The binder covered a largely helical surface near the N-terminus of a transcriptional repressor from Bacillota, where acidic side chains lay among hydrophobic patches and short loops. The binder was an antibody Fv, made of a heavy and a light variable domain.

Target sequence, possibly a single domain of the protein: MERFTIQRKLILDAVSELGHARIKDISKYLEAESYNVSLATIYRNIDSLVNDDLLKKVTLNLKEDYYEIKNQPNHDHFICEKCGKIIDVAPKFNDQKEYVDDLGNLVTSIAVTYYGICKDCKQKSK

Starting design: VH: QVQLVESGGGVVQPGRSLRLSCAASGFIISRKKTHWVRQAPGKGLEWVAVIQAYGSFTYYADSVKGRFTISRDNSKNTLYLQMNSLRAEDTAVYYCARNDVNLGPDVTITAIWGQGTMVTVSS VL: DIQMTQSPSTLSASVGDRVTITCRASQSINKALAWYQQKPGKAPKLLIYKASTLASGVPLRFSGSGSGTEFTLTISSLQPDDFATYYCQQHILIWTFGQGTKVEIK

In silico complex, binder last:
């Protein structure tokens, strides 16, 4: 896209290719593409890209924030307890966004995270 | 194993259209950016187009911009190149290709190329 | 757009020779340069990425150097398997290839 700076395009490329990316993953990817960008610069561009609805922060129960491309099919996440891989899974709850629960609270969003052992790690333990 | 296999090449008249396919196996095409590269007989490699993962962005070489469209069908795990308004200069072997970046202890890159499919544009 | 210029276009050499191929970018690409080897009827094979990092399985006689706008591929002692065409490629966001260098038997 001609209206994006090269840094924004490269960061979007990195997140897109990684699927789920921490700031340090983006930094490693850009270094592999021979483009050194400081962590501070990546943070600022990520903030800008989230504000522009091009990226979203993935709500996971992890110590570091993960980011993914905003424009993609609705999905939930599976996290492998052995290798740390994050896998997209089909949503269990029919994309419903808002409802009133049994306590009268308005539920505006649902995020589901599964934890377990991925297929590859299961095969290694045989 | 990871493979890319091109198909859909053939002989067509100038001004006509052709759609190339690139079938992926061993990985999910929608999760990896993939390029089209062409090589005219006896000539060098020329980059044609790329689609980013999840279809967010596409880029084209100036020589094909406005005539070619890169796309994919995730249900078929297949990348496409729609080629319209074909010219004699578009005669080439067309490859699909990608670099797989592995974020291990050391960052490594693995190149994956198909075998190519021949497109001939002649009267 | 970034343009890549290779020299020479054709190079004649004997087994055991040291071979040097140069690639120039029209603007700085830092170290975002790869080298490929291609034999007739085959897809290109990645030799070097990040200007100087050997791809897995590539013999140590291949080396790359350079940064910015000028890059070199060196084959320290040419082997029969090395007679092929070599391409440089910049890979910042999109790909741009040099025109190629054919290495032939003298």

All structures here were computed, and the effect of each edit was inferred from those models, not measured. Binder residues carry the prefix H: or L: for the heavy or light chain, target residues carry none, and numbering is sequential along each chain.

At the start, H:K33 and H:Q52 met D13, while H:K33 and H:R98 met E17. The CDR-H3 loop lay across K28, Y29 and A32, and the light chain reached I6, K9, E33 and S34. Each mutant was built on the working design, meaning the best so far, and was compared with it.

H:R98I left the predicted hold of the binder on the target looser than in the starting design. The arginine, at the base of CDR-H3, had formed a salt bridge with E17, which isoleucine has neither the charge nor the reach to make. The mutant could not be placed reliably on the target, so the lost charge pair was only a likely explanation. The arginine stayed.

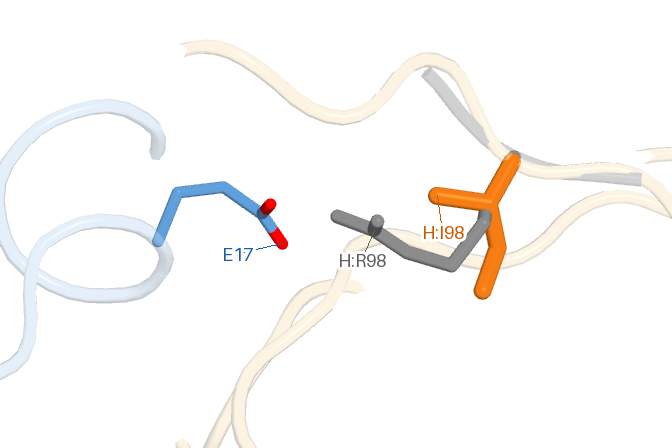
H:R98I near E17, with the mutant laid onto the earlier pose, the old side chain in gray, the new one in orange and target residues in blue. The close-ups each come from a single predicted structure, whose polar contacts are dashed; the discussion ignores those that don't recur across predictions.

What the pair H:R31K and H:Y54R did to predicted binding was essentially nothing. In CDR-H1, H:R31 had only grazed S16, E17 and D88, and the lysine found no lasting partner. In CDR-H2, H:Y54 had rested against Q72, whereas the arginine lay against E17 and made a backbone hydrogen bond to it. The binder shifted, with H:K33 and H:Q52 losing their packing against D13 while new contacts formed to E17 and Y29. Gains and losses may have cancelled, and the pair was not adopted.

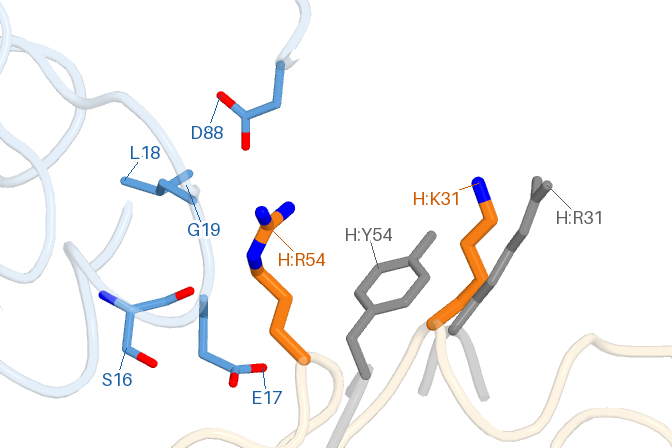
H:Y54R and H:R31K with S16, E17, L18, G19 and D88, the old binder laid onto the new pose.

Following H:K33R and H:G104S, predicted binding was greatly reduced. H:K33 in CDR-H1 had nestled against D13 and E17, with a salt bridge to the first and a backbone hydrogen bond to the second. H:G104 in CDR-H3 had merely brushed K28. Arginine keeps the charge of lysine but ends in a broader group that may not have fitted, while serine restricts a backbone more than glycine does. No dependable pose emerged, and neither edit could be blamed individually. Both were dropped.

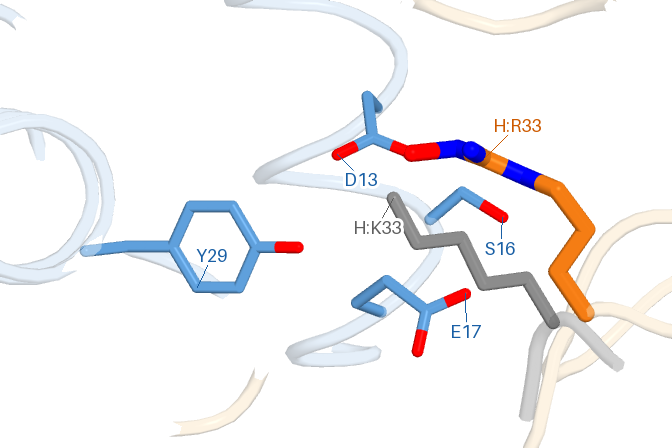
H:K33R shown with D13, S16, E17 and Y29.

Modelled affinity after H:G104L stood below that of the working design. The glycine had offered little contact to lose, yet the mutant's position on the target became uncertain. Both mutants that put a side chain here had now fared worse, which hinted that the loop needed glycine's flexibility or small size. The glycine was retained.

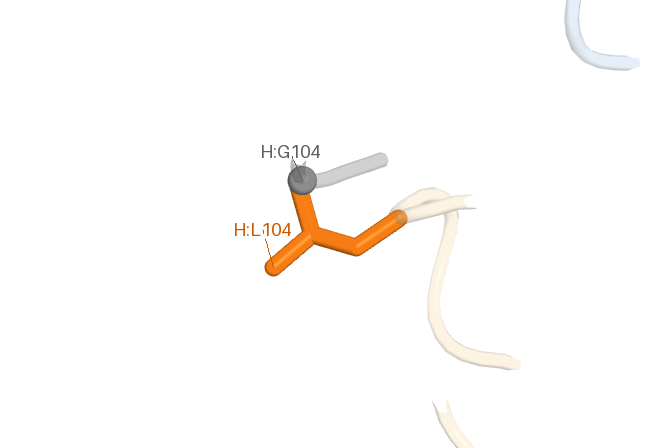
H:G104L, with no target residue close enough to be drawn.

H:S56G tightened the binder's predicted hold on the target. The serine, in CDR-H2, had only skimmed I69, and the glycine made no consistent contact, so the contacts did not explain the gain. Glycine can adopt backbone angles that strain other residues, and it may have let the loop settle more comfortably. This mutant became the working design.

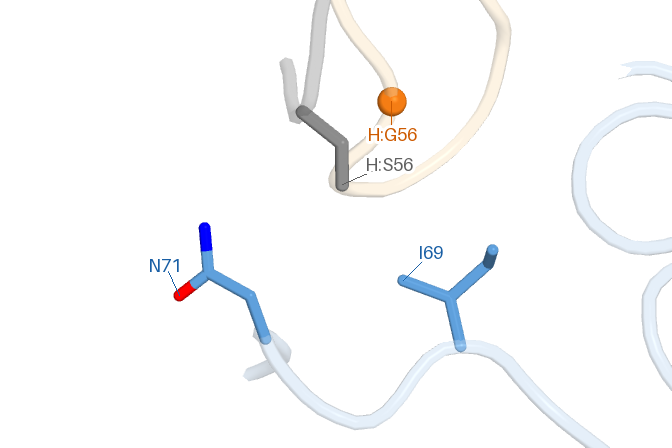
H:S56G beside I69 and N71.

What L:H91N did to computed binding was to reduce it sharply. The histidine, in CDR-L3, had lain against E33 and hydrogen-bonded to it, while also making a backbone hydrogen bond to Y35. Asparagine can form hydrogen bonds too, but it is shorter and lacks the flat ring. The mutant had no trustworthy pose, and the loss suggested that polarity alone was not enough beside E33. The histidine was kept.

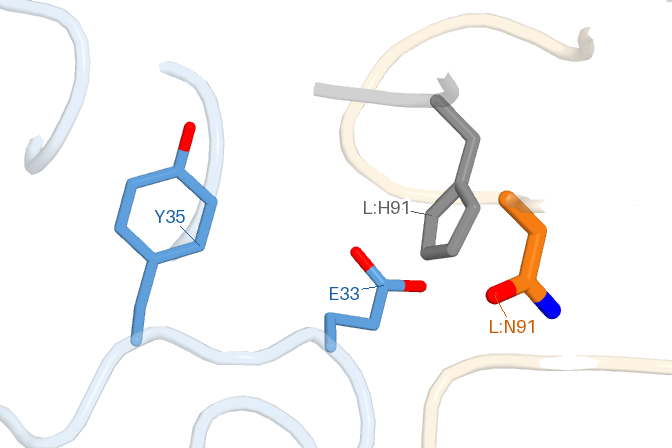
L:H91N with E33 and Y35.

Following H:G55M, binding was predicted to be weaker. This CDR-H2 glycine had sat at the edge of I69 and N71, whereas the methionine reached F4 and the binder moved. New polar contacts appeared to Q72, E17 and E33, but H:K33 lost its packing against D13 and E17, and H:Q52 lost its hydrogen bond to D13. The extra hydrophobic contact apparently did not repay the disturbance of this central patch, and the edit was discarded.

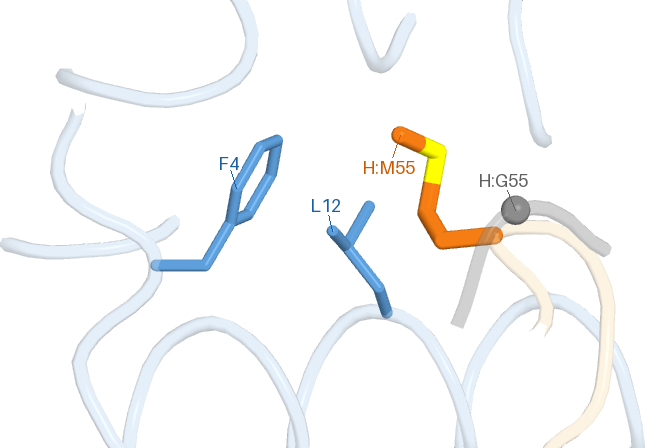
H:G55M with F4 and L12, the old binder laid onto the new pose.

Predicted affinity after H:F57S and H:L103V stood far below that of the working design. H:F57 in CDR-H2 had leaned on L12, and H:L103 in CDR-H3 on K28 and Y29. Both edits shortened a hydrophobic side chain, probably leaving less nonpolar surface buried at each patch. The mutant could not be docked with any certainty, and the share of each edit remained unknown. Neither was carried forward.

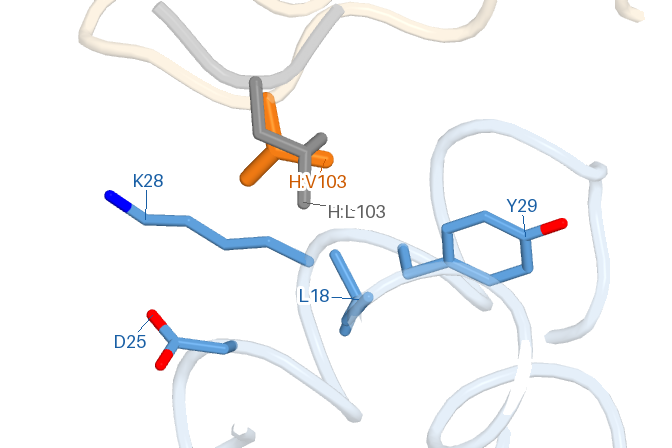
H:L103V with L18, D25, K28 and Y29.

L:K50L loosened the modelled hold on the target. The lysine, in CDR-L2, had made only glancing contact with E31, A32 and S34. Leucine stayed marginally in touch with the last two, and elsewhere L:L93 lost its contact with I6. A positive charge near the acidic E31 may have helped even without a salt bridge, although such faint contacts could not settle the matter. The lysine remained.

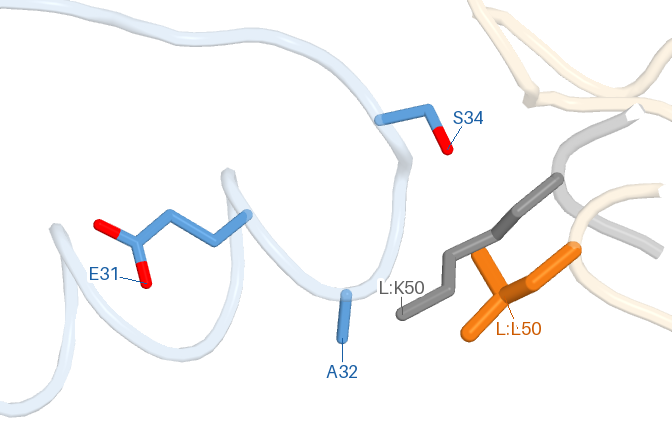
L:K50L near E31, A32 and S34.

What H:Y54R, this time alone, did to predicted binding was to improve it. In the working design the tyrosine had lain against S16, G19 and Q72. Arginine preserved the contacts with G19 and Q72 and added hydrogen bonds to the backbone of S16 and E17. Carbonyl groups at the end of a helix often lack partners, and arginine is well suited to donate hydrogen bonds to them.

The earlier mutant containing this edit had also carried H:R31K and lacked H:S56G, so either difference might have accounted for its neutral result. H:Y54R now joined H:S56G in the working design.

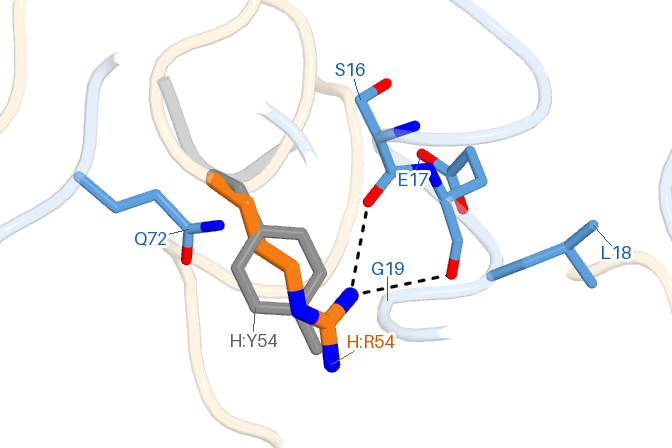
H:Y54R with S16, E17, L18, G19 and Q72.

Following H:Q52L and H:N99R, computed binding was enhanced. Leucine lay against D13 in CDR-H2 much as the glutamine had. In CDR-H3, H:N99 had lacked a regular partner, whereas the arginine reached E33 and formed a salt bridge. H:V101 gained contact with Y29 and E33, and H:L103 with K28, although H:F57 lost F4 and L:L93 lost L10. The new charge pair was a plausible source of the gain, but no mutant separated the two edits. Both entered the working design.

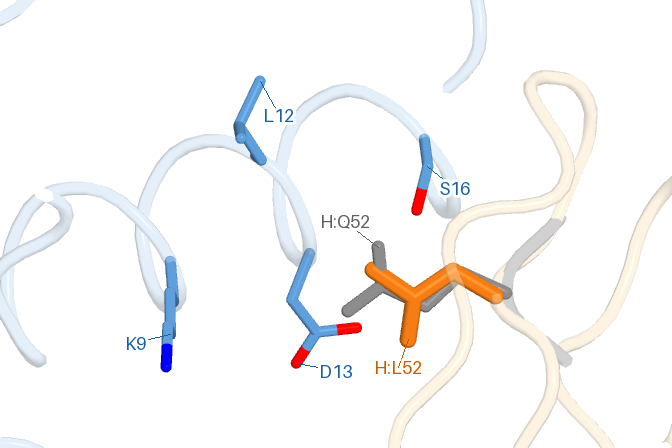
H:Q52L with K9, L12, D13 and S16.

Expected affinity after H:K33Y stood far below that of the working design. Tyrosine touched S16 but replaced none of the lysine's interactions with D13 and E17. The binder shifted, H:L52 and H:A53 lost their contacts on that helix, and H:R31 met H75 and D88 instead. Together with the earlier mutant containing H:K33R, this suggested that the site wanted a side chain both positive and slender. The lysine was left in place.

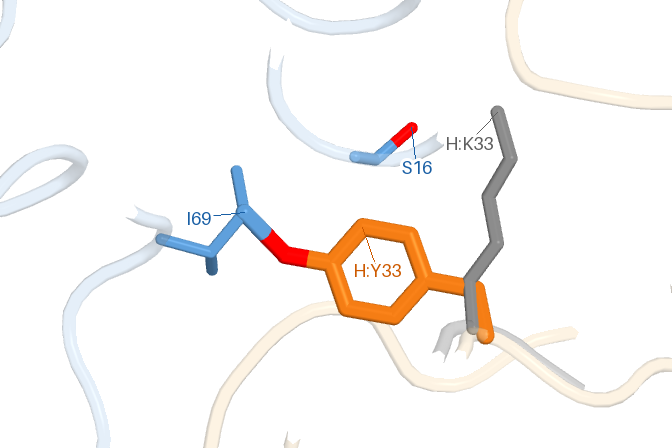
H:K33Y with S16 and I69, the old binder laid onto the new pose.

H:A53L left the predicted hold much looser. The alanine, in CDR-H2, had fitted against S16 and E17, while leucine contacted L12 instead. H:R31 and H:K32 picked up contacts with S16 and E17, but H:R54 lost its hydrogen bond to S16 and its contact with G19, and H:K33 no longer lay against E17. The larger side chain seemed to have unsettled its neighbours, and it was not adopted.

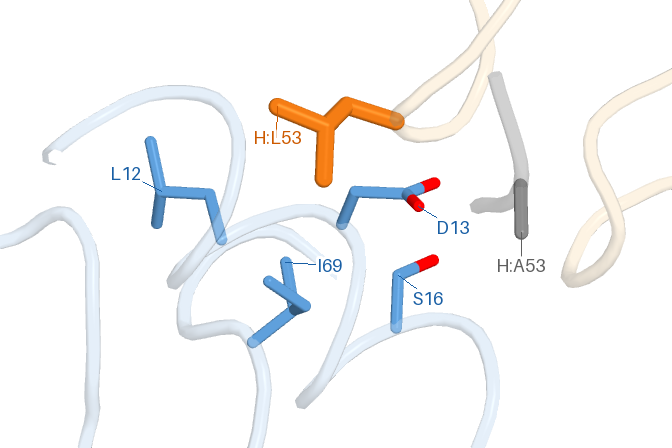
H:A53L with L12, D13, S16 and I69, the old binder laid onto the new pose.

What H:A53N and L:K31E did to modelled binding was to reduce it greatly. The asparagine stayed against E17 and made a backbone hydrogen bond to S16. In CDR-L1, the glutamate made a backbone hydrogen bond to S34, which L:K31 had only grazed. H:L52 and H:R54 also gained contact with S16, while H:R99 lost its packing against E33.

These mostly added contacts did not account for so large a fall. Crowding at H:53 would agree with the leucine result, and a new negative charge near E31 and E33 could have been repelled, but the two effects could not be separated. Both edits were dropped.

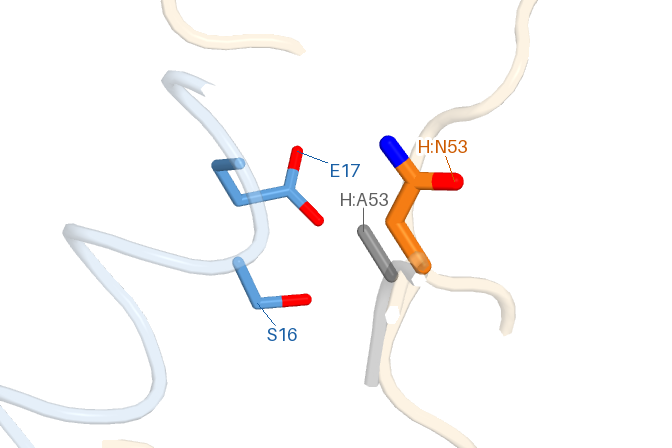
H:A53N beside S16 and E17.

The best design overall carried H:Q52L, H:Y54R, H:S56G and H:N99R. It was predicted to bind far better than the starting design, and its interface was modelled with confidence.

Final design: VH: QVQLVESGGGVVQPGRSLRLSCAASGFIISRKKTHWVRQAPGKGLEWVAVILARGGFTYYADSVKGRFTISRDNSKNTLYLQMNSLRAEDTAVYYCARRDVNLGPDVTITAIWGQGTMVTVSS VL: DIQMTQSPSTLSASVGDRVTITCRASQSINKALAWYQQKPGKAPKLLIYKASTLASGVPLRFSGSGSGTEFTLTISSLQPDDFATYYCQQHILIWTFGQGTKVEIK

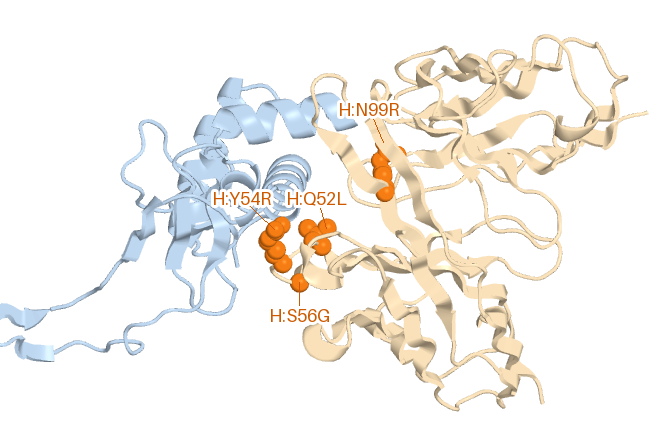
The whole final complex, with the target in pale blue, the binder in pale orange and the side chains that differ from the start as orange spheres.

The predictions favored a binder that met this target's acidic side chains with well-placed positive ones. Lysine at H:33 served D13 and E17, and arginine at H:98 was preferred to isoleucine. E33 was met by histidine at L:91 and by arginine at H:99, which arrived together with leucine at H:52. Arginine at H:54 supplied hydrogen bonds to the backbone of S16 and E17.

Around these polar contacts, the favored design kept hydrophobic cover: H:F57 on L12, L54 and I69, H:V101 and H:L103 around Y29, and L:I92 and L:L93 around I6. The models also preferred small residues in the heavy-chain loops, with alanine at H:53 and glycine at H:55, H:56 and H:104. They argued against adding bulk at those positions, shortening H:F57 and H:L103 together, removing the positive charge at L:50, or accepting new peripheral contacts at the cost of those on D13 and E17.